Editing a nanobody against a bacterial XRE family transcriptional regulator

Target sequence: MSRELQNSPDILARAFGDVLRSVRKERGLSQEELGDESGYHRTYVSLLERGLKSPSLQTIFQLAHALNTPPSKLLADVEGVMREMTP

Starting nanobody binder, numbered sequentially along the chain: QVQLVETGGGLVQPGGSLRLSCTASGFTSSVSARTWYRQAPGKQRELVAVISPSGGLTNYTDSVRGRFTISRDNTKNMVYLQMNSLKPEDTAVYYCNVSRSSSWGQGTQVTVSS

The two are predicted to dock like this:
Amino acid sequence: MSRELQNSPDILARAFGDVLRSVRKERGLSQEELGDESGYHRTYVSLLERGLKSPSLQTIFQLAHALNTPPSKLLADVEGVMREMTP
Amino acid sequence: QVQLVETGGGLVQPGGSLRLSCTASGFTSSVSARTWYRQAPGKQRELVAVISPSGGLTNYTDSVRGRFTISRDNTKNMVYLQMNSLKPEDTAVYYCNVSRSSSWGQGTQVTVSS
Repeated sequence: MSRELQNSPDILARAFGDVLRSVRKERGLSQEELGDESGYHRTYVSLLERGLKSPSLQTIFQLAHALNTPPSKLLADVEGVMREMTP
Repeated sequence: QVQLVETGGGLVQPGGSLRLSCTASGFTSSVSARTWYRQAPGKQRELVAVISPSGGLTNYTDSVRGRFTISRDNTKNMVYLQMNSLKPEDTAVYYCNVSRSSSWGQGTQVTVSS
């Protein structure tokens, strides 16, 4: 496996965005509904899910609470994806 | 408990193509990465491709990069491996998996023979 993905400066943002989208869809929420529940505009949710913005710690907590999941579980899932993408 | 079924293998000539499919049942988490592995006779099982939970990230072992494409359809709980420009070195049993689970399916045989 190539190590380009592991060493990308935005791999964390991309992994976070991928996990965020997966959990949001699992909960049956649109990007707009997640935005409304978390206090962010739909456009910002879209940027996060595409890995184009890095969330602050506060953003992570607000999104996790809107998704009814512990922030620690959300971050553990992000770590898991990062490990799997760089075998 | 996860149950995995691989299909789509077969015998092809070098340069040919195959599309493998993986059905999964019995697991409930949507946030798991999905993988394809292969095992040639007398060799250890090796990772071939990985795809992130939403499909936005992929990675491949160097020997297949540019020739194989992993994809997923979460509405059908399906994972695919499109294999193009097949070489005799690709001959192996191919397995799919979920986050390196210890549960394995029967695999699907791919044989590339001149």

All structures and binding outcomes here are predictions from modelled complexes, not measurements.

Problem: The starting binder is the first baseline. What happens when its CDR3 is edited from S to N at position 99?

Solution: Predicted affinity is essentially unchanged, and the baseline stays. Both serine and asparagine only graze target E84. The binder's R100 gains a backbone hydrogen bond to that glutamate, while its G55 loses one to target D18, so the changes may cancel.

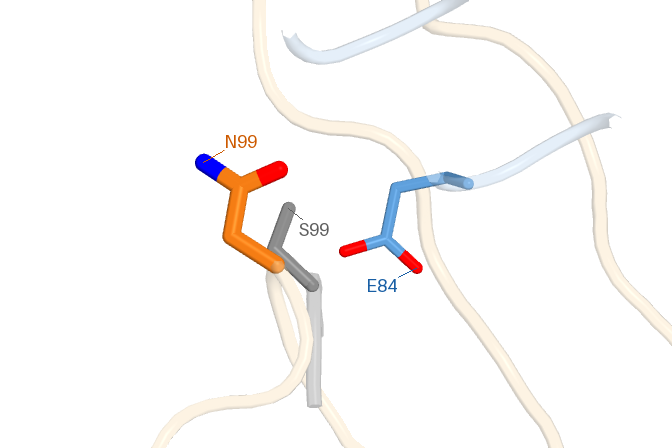
S to N at position 99 near target E84, with the old side chain in gray, the new one in orange and target residues in blue. In every panel, a dashed line is a polar contact in that particular model; the text counts only contacts that most of the models share.

Problem: What is the effect of S to A at position 54, in CDR2?

Solution: The modelled interface improves, and this design becomes the baseline. Alanine gives up the serine's hydrogen bonds to the backbone of target D18 and S22. It keeps its own backbone bond to D18 and now rests against target S22 as well as D18 and R21. A methyl group may suit this spot because it fits closely without the cost of stripping water from a hydroxyl.

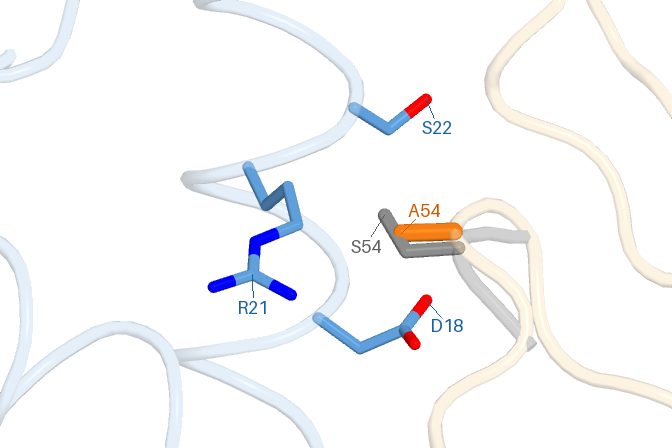
S to A at position 54, with target D18, R21 and S22.

Problem: How does A to H at position 54 compare?

Solution: Predicted affinity is much lower, so alanine stays. Histidine makes backbone hydrogen bonds with target D18 and S22, but its packing shifts from D18, R21 and S22 to R21 and K25. The ring is probably too large to sit close against the target helix, and small packing gains by binder L47 and L57 do not compensate.

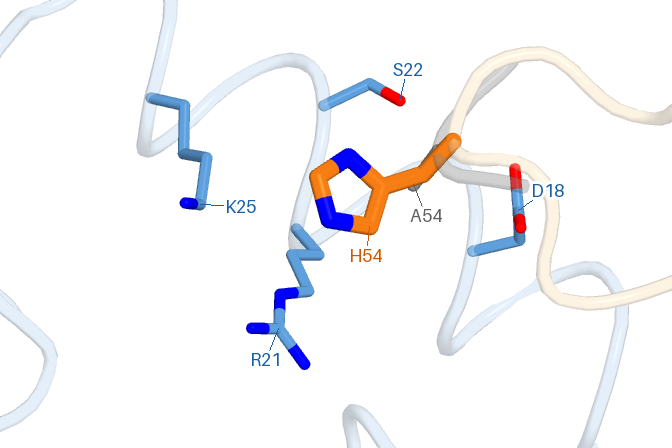
A to H at position 54, with target D18, R21, S22 and K25.

Problem: What follows from two CDR2 edits, V to F at position 50 and G to Y at position 55?

Solution: The modelled interface deteriorates sharply, and neither edit is kept. In the baseline, binder V50 lies against target M85 and the backbone of binder G55 bonds to target D18. The edited binder cannot be placed reliably, so its contacts are unknown. Either aromatic ring could be crowding the site.

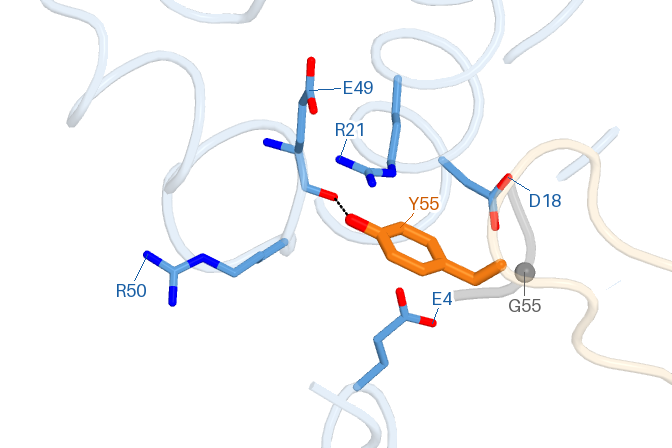
G to Y at position 55, with target E4, D18, R21, E49 and R50.

Problem: How does CDR2 respond to G to Q at position 55 with T to G at position 58?

Solution: Predicted affinity falls steeply, and the baseline stands. Again the binding arrangement is uncertain. Binder T58 only brushes target L5 and M85, whereas G55 bonds to target D18. Glycine allows backbone angles that other residues resist, which may matter at 55, although removing the threonine could also loosen the loop.

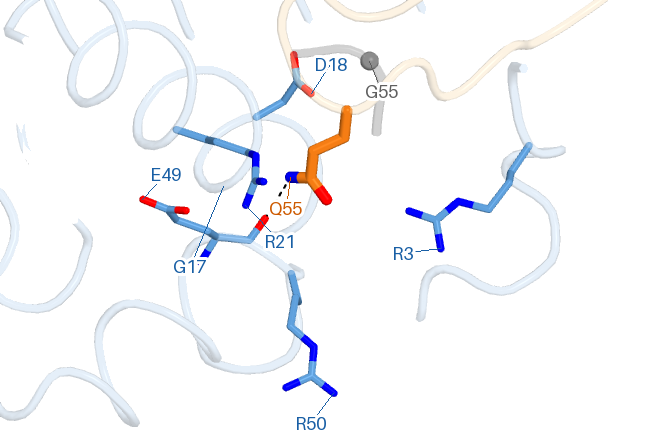
G to Q at position 55, with target R3, G17, D18, R21, E49 and R50.

Problem: What about G to L at position 55 with T to P at position 58?

Solution: The modelled interface is far poorer, with no dependable placement, and both edits are dropped. Aromatic, polar and aliphatic replacements for binder G55 have now fared alike, suggesting that the turn beside target D18 needs glycine. Each came with another edit, however, and proline could itself distort the strand.

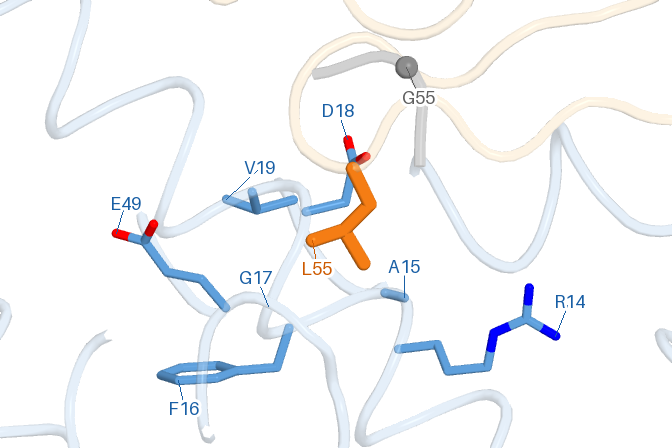
G to L at position 55, laid onto the baseline's pose, with target R14, A15, F16, G17, D18, V19 and E49.

Problem: What comes of S to W at position 30, in CDR1, with S to G at position 99?

Solution: Predicted affinity holds level, so the baseline is retained. Binder S30 lightly touches target S22 and E26; tryptophan makes a backbone hydrogen bond to S22 but finds no steady packing for its ring. Glycine, like serine, just skims target E84. Elsewhere, binder R65 meets target R3, bringing like charges together. Neither edited position appears tightly confined.

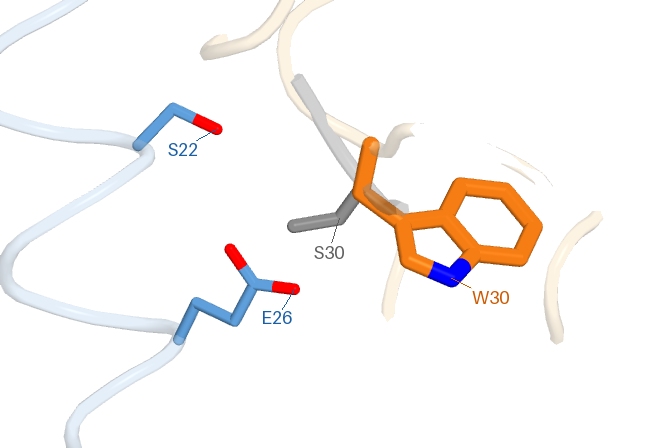
S to W at position 30, with target S22 and E26.

Problem: What does S to N at position 52, in CDR2, do?

Solution: Predicted affinity drops greatly, and serine stays. Binder S52 both hydrogen-bonds to target D18 and nestles against it. With asparagine, no trustworthy arrangement emerges. This edit comes alone, so the loss belongs to it. The likely reason is reach: a short hydroxyl meets the aspartate at a distance that a longer amide cannot match without moving the loop.

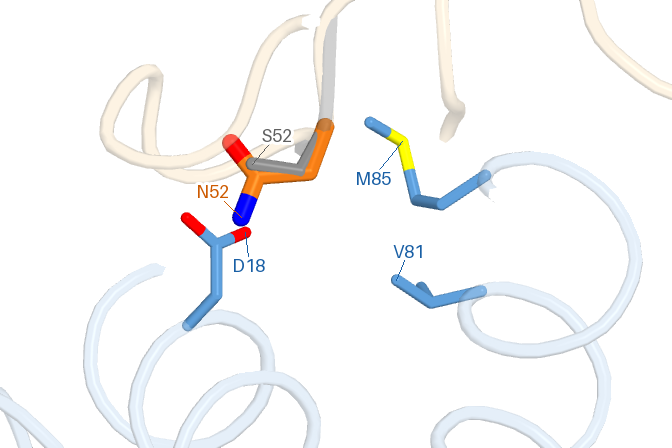
S to N at position 52, laid onto the baseline's pose, with target D18, V81 and M85.

Problem: How does the binder fare with S to K at position 29, in CDR1, and P to R at position 53, in CDR2?

Solution: The modelled interface deteriorates badly, and the pair is discarded. Position 29 remains at the fringe of target E26. Proline at 53 sits against target V81; arginine keeps that contact and adds a salt bridge to target D77, a hydrogen bond and packing with S22, and a backbone bond to D18. These gains do not explain the result. Losing proline's rigidity may cost more than they return.

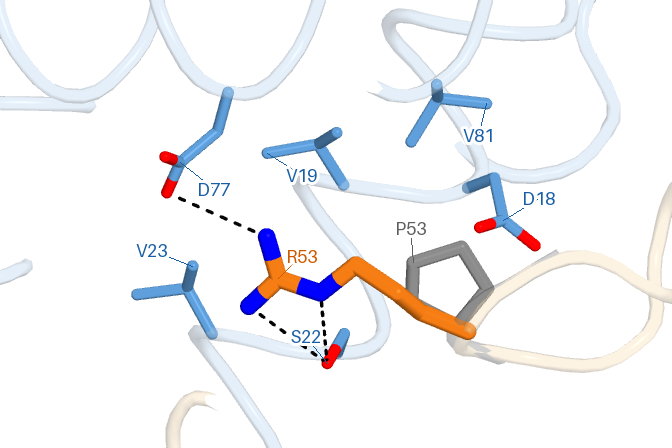
P to R at position 53, with target D18, V19, S22, V23, D77 and V81.

Problem: What is the result of S to H at position 99?

Solution: Predicted affinity is lower, and the baseline is unchanged. Where serine hardly reaches target E84, histidine presses against it and forms a hydrogen bond. The contacts leave the decline unexplained, a reminder that an added bond need not be a net gain.

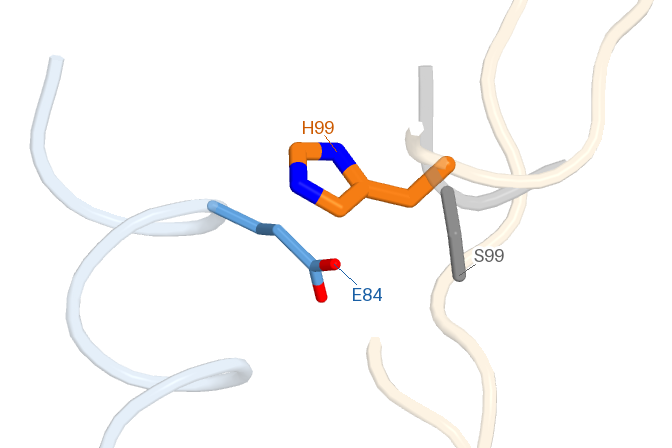
S to H at position 99, with target E84.

Problem: What happens with S to R at position 32, in CDR1, and S to D at position 102, in CDR3?

Solution: Predicted affinity is higher, and both edits enter the baseline. Neither position contacts the target steadily, before or after, though binder S30 gains a hydrogen bond to target S22. The benefit may be indirect, through loop shape or charge distribution, and cannot be assigned to either edit.

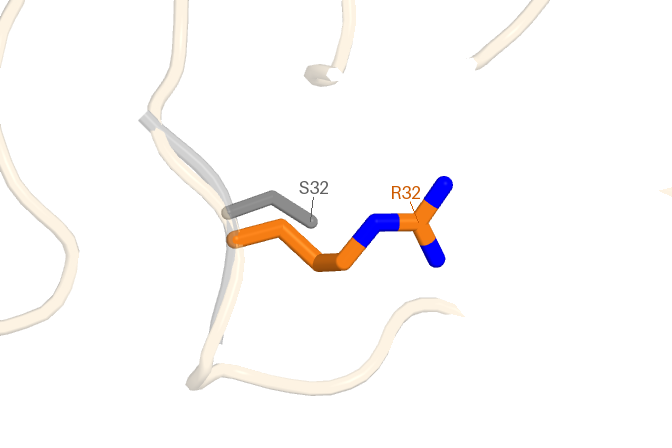
S to R at position 32, with no target residue close enough to be drawn.

Problem: How does CDR1 take S to T at position 30 with R to M at position 34?

Solution: The modelled interface is about as good as before, and the baseline stays. Serine's hydrogen bonds to target S22 give way to a backbone bond from threonine to target E26. Position 34 has no lasting target contact with either residue. The exchange of polar partners appears roughly even.

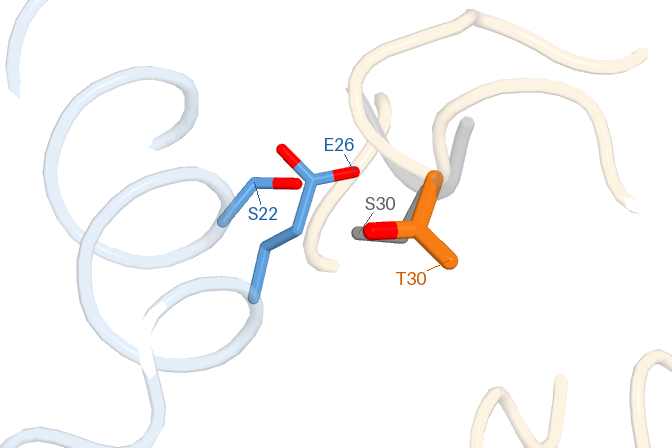
S to T at position 30, with target S22 and E26.

Problem: What is the effect of S to I at position 29 with S to K at position 99?

Solution: Predicted affinity is far lower, so neither is adopted. Isoleucine loses the faint contact with target E26. In the present baseline, binder S99 packs against and hydrogen-bonds to target E84; lysine keeps only the packing, forming no salt bridge despite its opposite charge. Binder S30 also loses a hydrogen bond to target S22. These losses may contribute, but the edits cannot be separated.

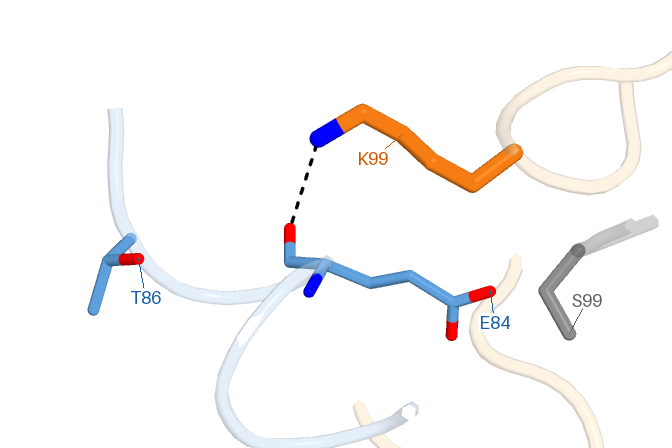
S to K at position 99, with target E84 and T86.

Problem: What about I to M at position 51, in CDR2, with S to F at position 99?

Solution: Predicted affinity hardly moves, and the baseline remains. Either residue at 51 only grazes target M85. Phenylalanine leans on target E84 without serine's hydrogen bond. That glutamate gains a salt bridge to binder R32 and a backbone bond to binder A33, while binder S30 loses its bonds to target S22. Bulk alone therefore seems not to explain the earlier declines involving position 99.

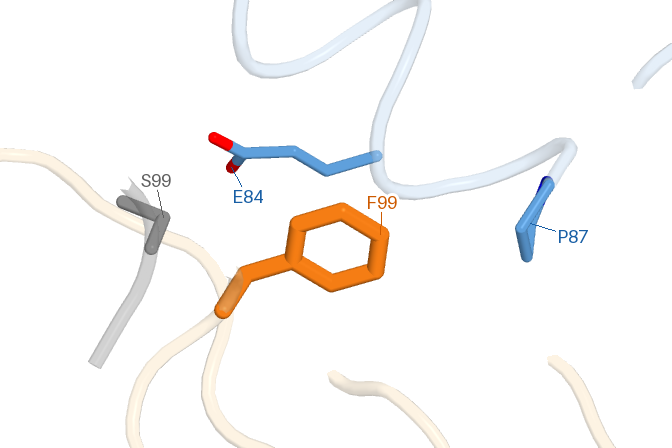
S to F at position 99, with target E84 and P87.

Problem: What follows from A to V at position 33, in CDR1, with R to M at position 34?

Solution: The modelled interface improves, making this design the baseline. Alanine touches only target E84, while valine also reaches target V81 and M85. Position 34 still has no steady target contact. Binder L57 gains packing with target A15, and binder S30 loses a bond to target S22. Valine filling a hydrophobic patch is the likelier explanation, since the methionine brought no gain in its earlier pairing, but valine is not tested alone.

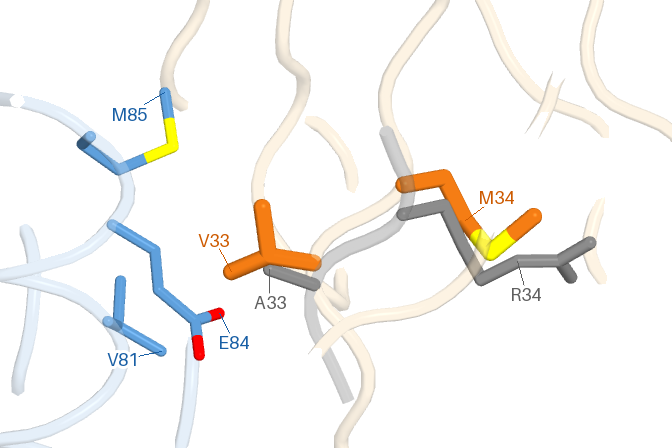
A to V at position 33 and R to M at position 34, with target V81, E84 and M85.

Problem: How does the binder respond to P to S at position 53 with A to S at position 54?

Solution: Predicted affinity is much lower, and the baseline is kept. Position 53 exchanges its packing against target V81 for a backbone bond to target D18, and serine at 54 adds a hydrogen bond to D18. However, binder S52 loses its packing with D18, binder G55 its backbone bond to D18, and binder S30 its backbone bond to target E26. The loop probably sits differently, consistent with both alanine's earlier advantage and a shaping role for proline.

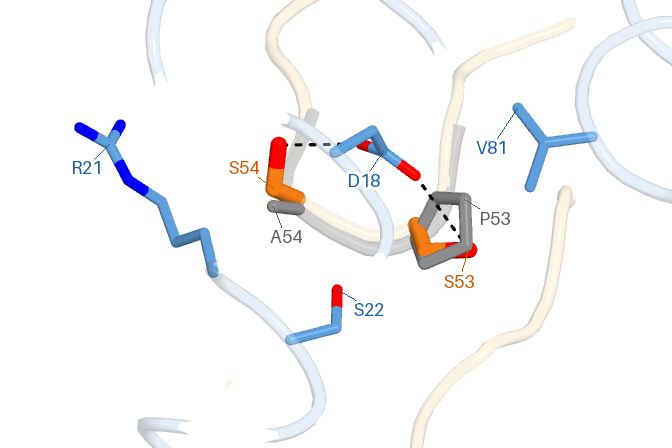
P to S at position 53 and A to S at position 54, with target D18, R21, S22 and V81.

Problem: What does S to L at position 30 do?

Solution: The modelled interface is effectively level with the baseline, which stays. Leucine retains the backbone bond to target E26 but cannot make serine's side-chain bond. Binder V31 gains packing with target S22, and binder R100 a salt bridge to target E84. As with tryptophan and threonine, the side chain here seems to matter little.

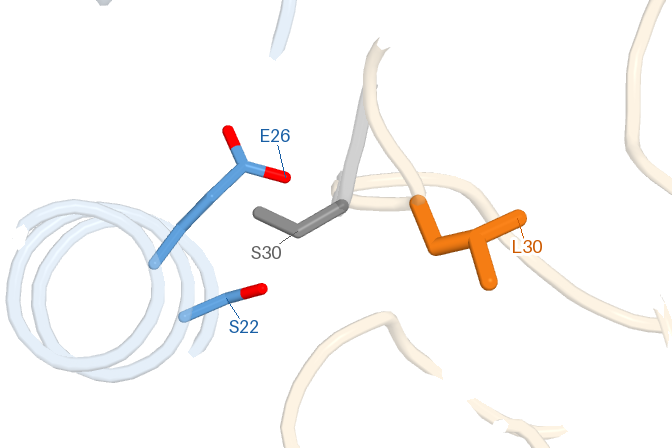
S to L at position 30, with target S22 and E26.

Problem: What happens with S to K at position 29 on its own?

Solution: Predicted affinity is about the same, and the edit is not carried forward. Serine scarcely meets target E26, whereas lysine forms a salt bridge with target D77. Binder S30 loses its backbone bond to E26, perhaps offsetting the gain. This points to arginine at 53 as the cause of the earlier paired decline, although the baseline has since changed.

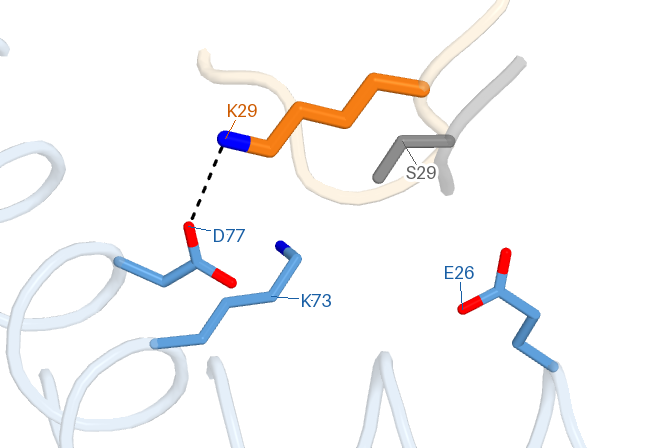
S to K at position 29, with target E26, K73 and D77.

Problem: What is the result of V to A at position 33 with G to D at position 56, in CDR2?

Solution: The modelled interface deteriorates severely, and both edits are set aside. Alanine gives up contact with target V81 and M85. Aspartate keeps glycine's backbone bond to target D18 and gains a salt bridge to target R21, but puts its negative charge beside that of D18. Binder S52 also loses packing with D18. Repulsion and lost hydrophobic contact may both contribute, despite added packing by binder V31 and V50.

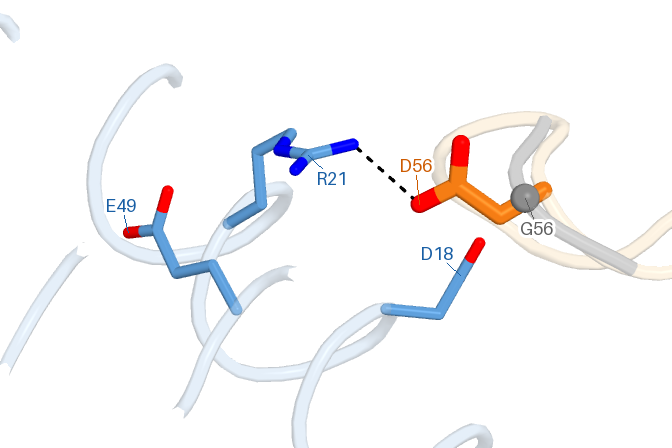
G to D at position 56, with target D18, R21 and E49.

The best design overall has much higher predicted affinity than the start and a confidently modelled interface. It carries S to R at position 32, A to V at position 33, R to M at position 34, S to A at position 54 and S to D at position 102.

Its sequence is: QVQLVETGGGLVQPGGSLRLSCTASGFTSSVRVMTWYRQAPGKQRELVAVISPAGGLTNYTDSVRGRFTISRDNTKNMVYLQMNSLKPEDTAVYYCNVSRSDSWGQGTQVTVSS

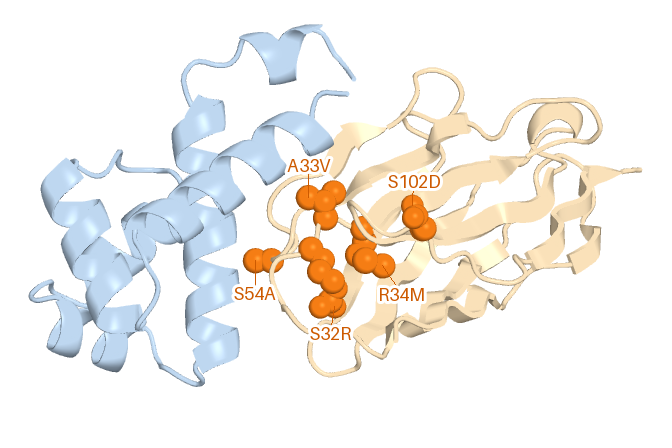
The whole final complex, with the target in pale blue, the binder in pale orange and side chains that differ from the start as orange spheres.

For this target, the predictions favor a compact CDR2 turn around target D18. The binder supplies a short hydroxyl from S52, a rigid P53 against target V81, a small nonpolar A54 against target D18 and R21, and backbone hydrogen bonds from A54, G55 and G56.

They also favor modest hydrophobic side chains beside that turn. Binder V33 covers target V81, E84 and M85, binder V50 meets M85, and binder L57 lies along target I11, R14, A15 and M85. Around this core, binder N59 bonds to the backbone of target M85, while binder V31 and L47 touch target D77 and P87, respectively. Binder position 30 tolerates varied side chains, and nothing tried at 99 improves on serine.

The predictions argue against enlarging binder positions 52 and 54. With less certainty, because the edits came in pairs, they also discourage replacing P53 or G55, or placing a negative charge at 56 beside target D18. Extra hydrogen bonds and salt bridges often bring no predicted gain, so preserving the fit of the CDR2 turn comes first.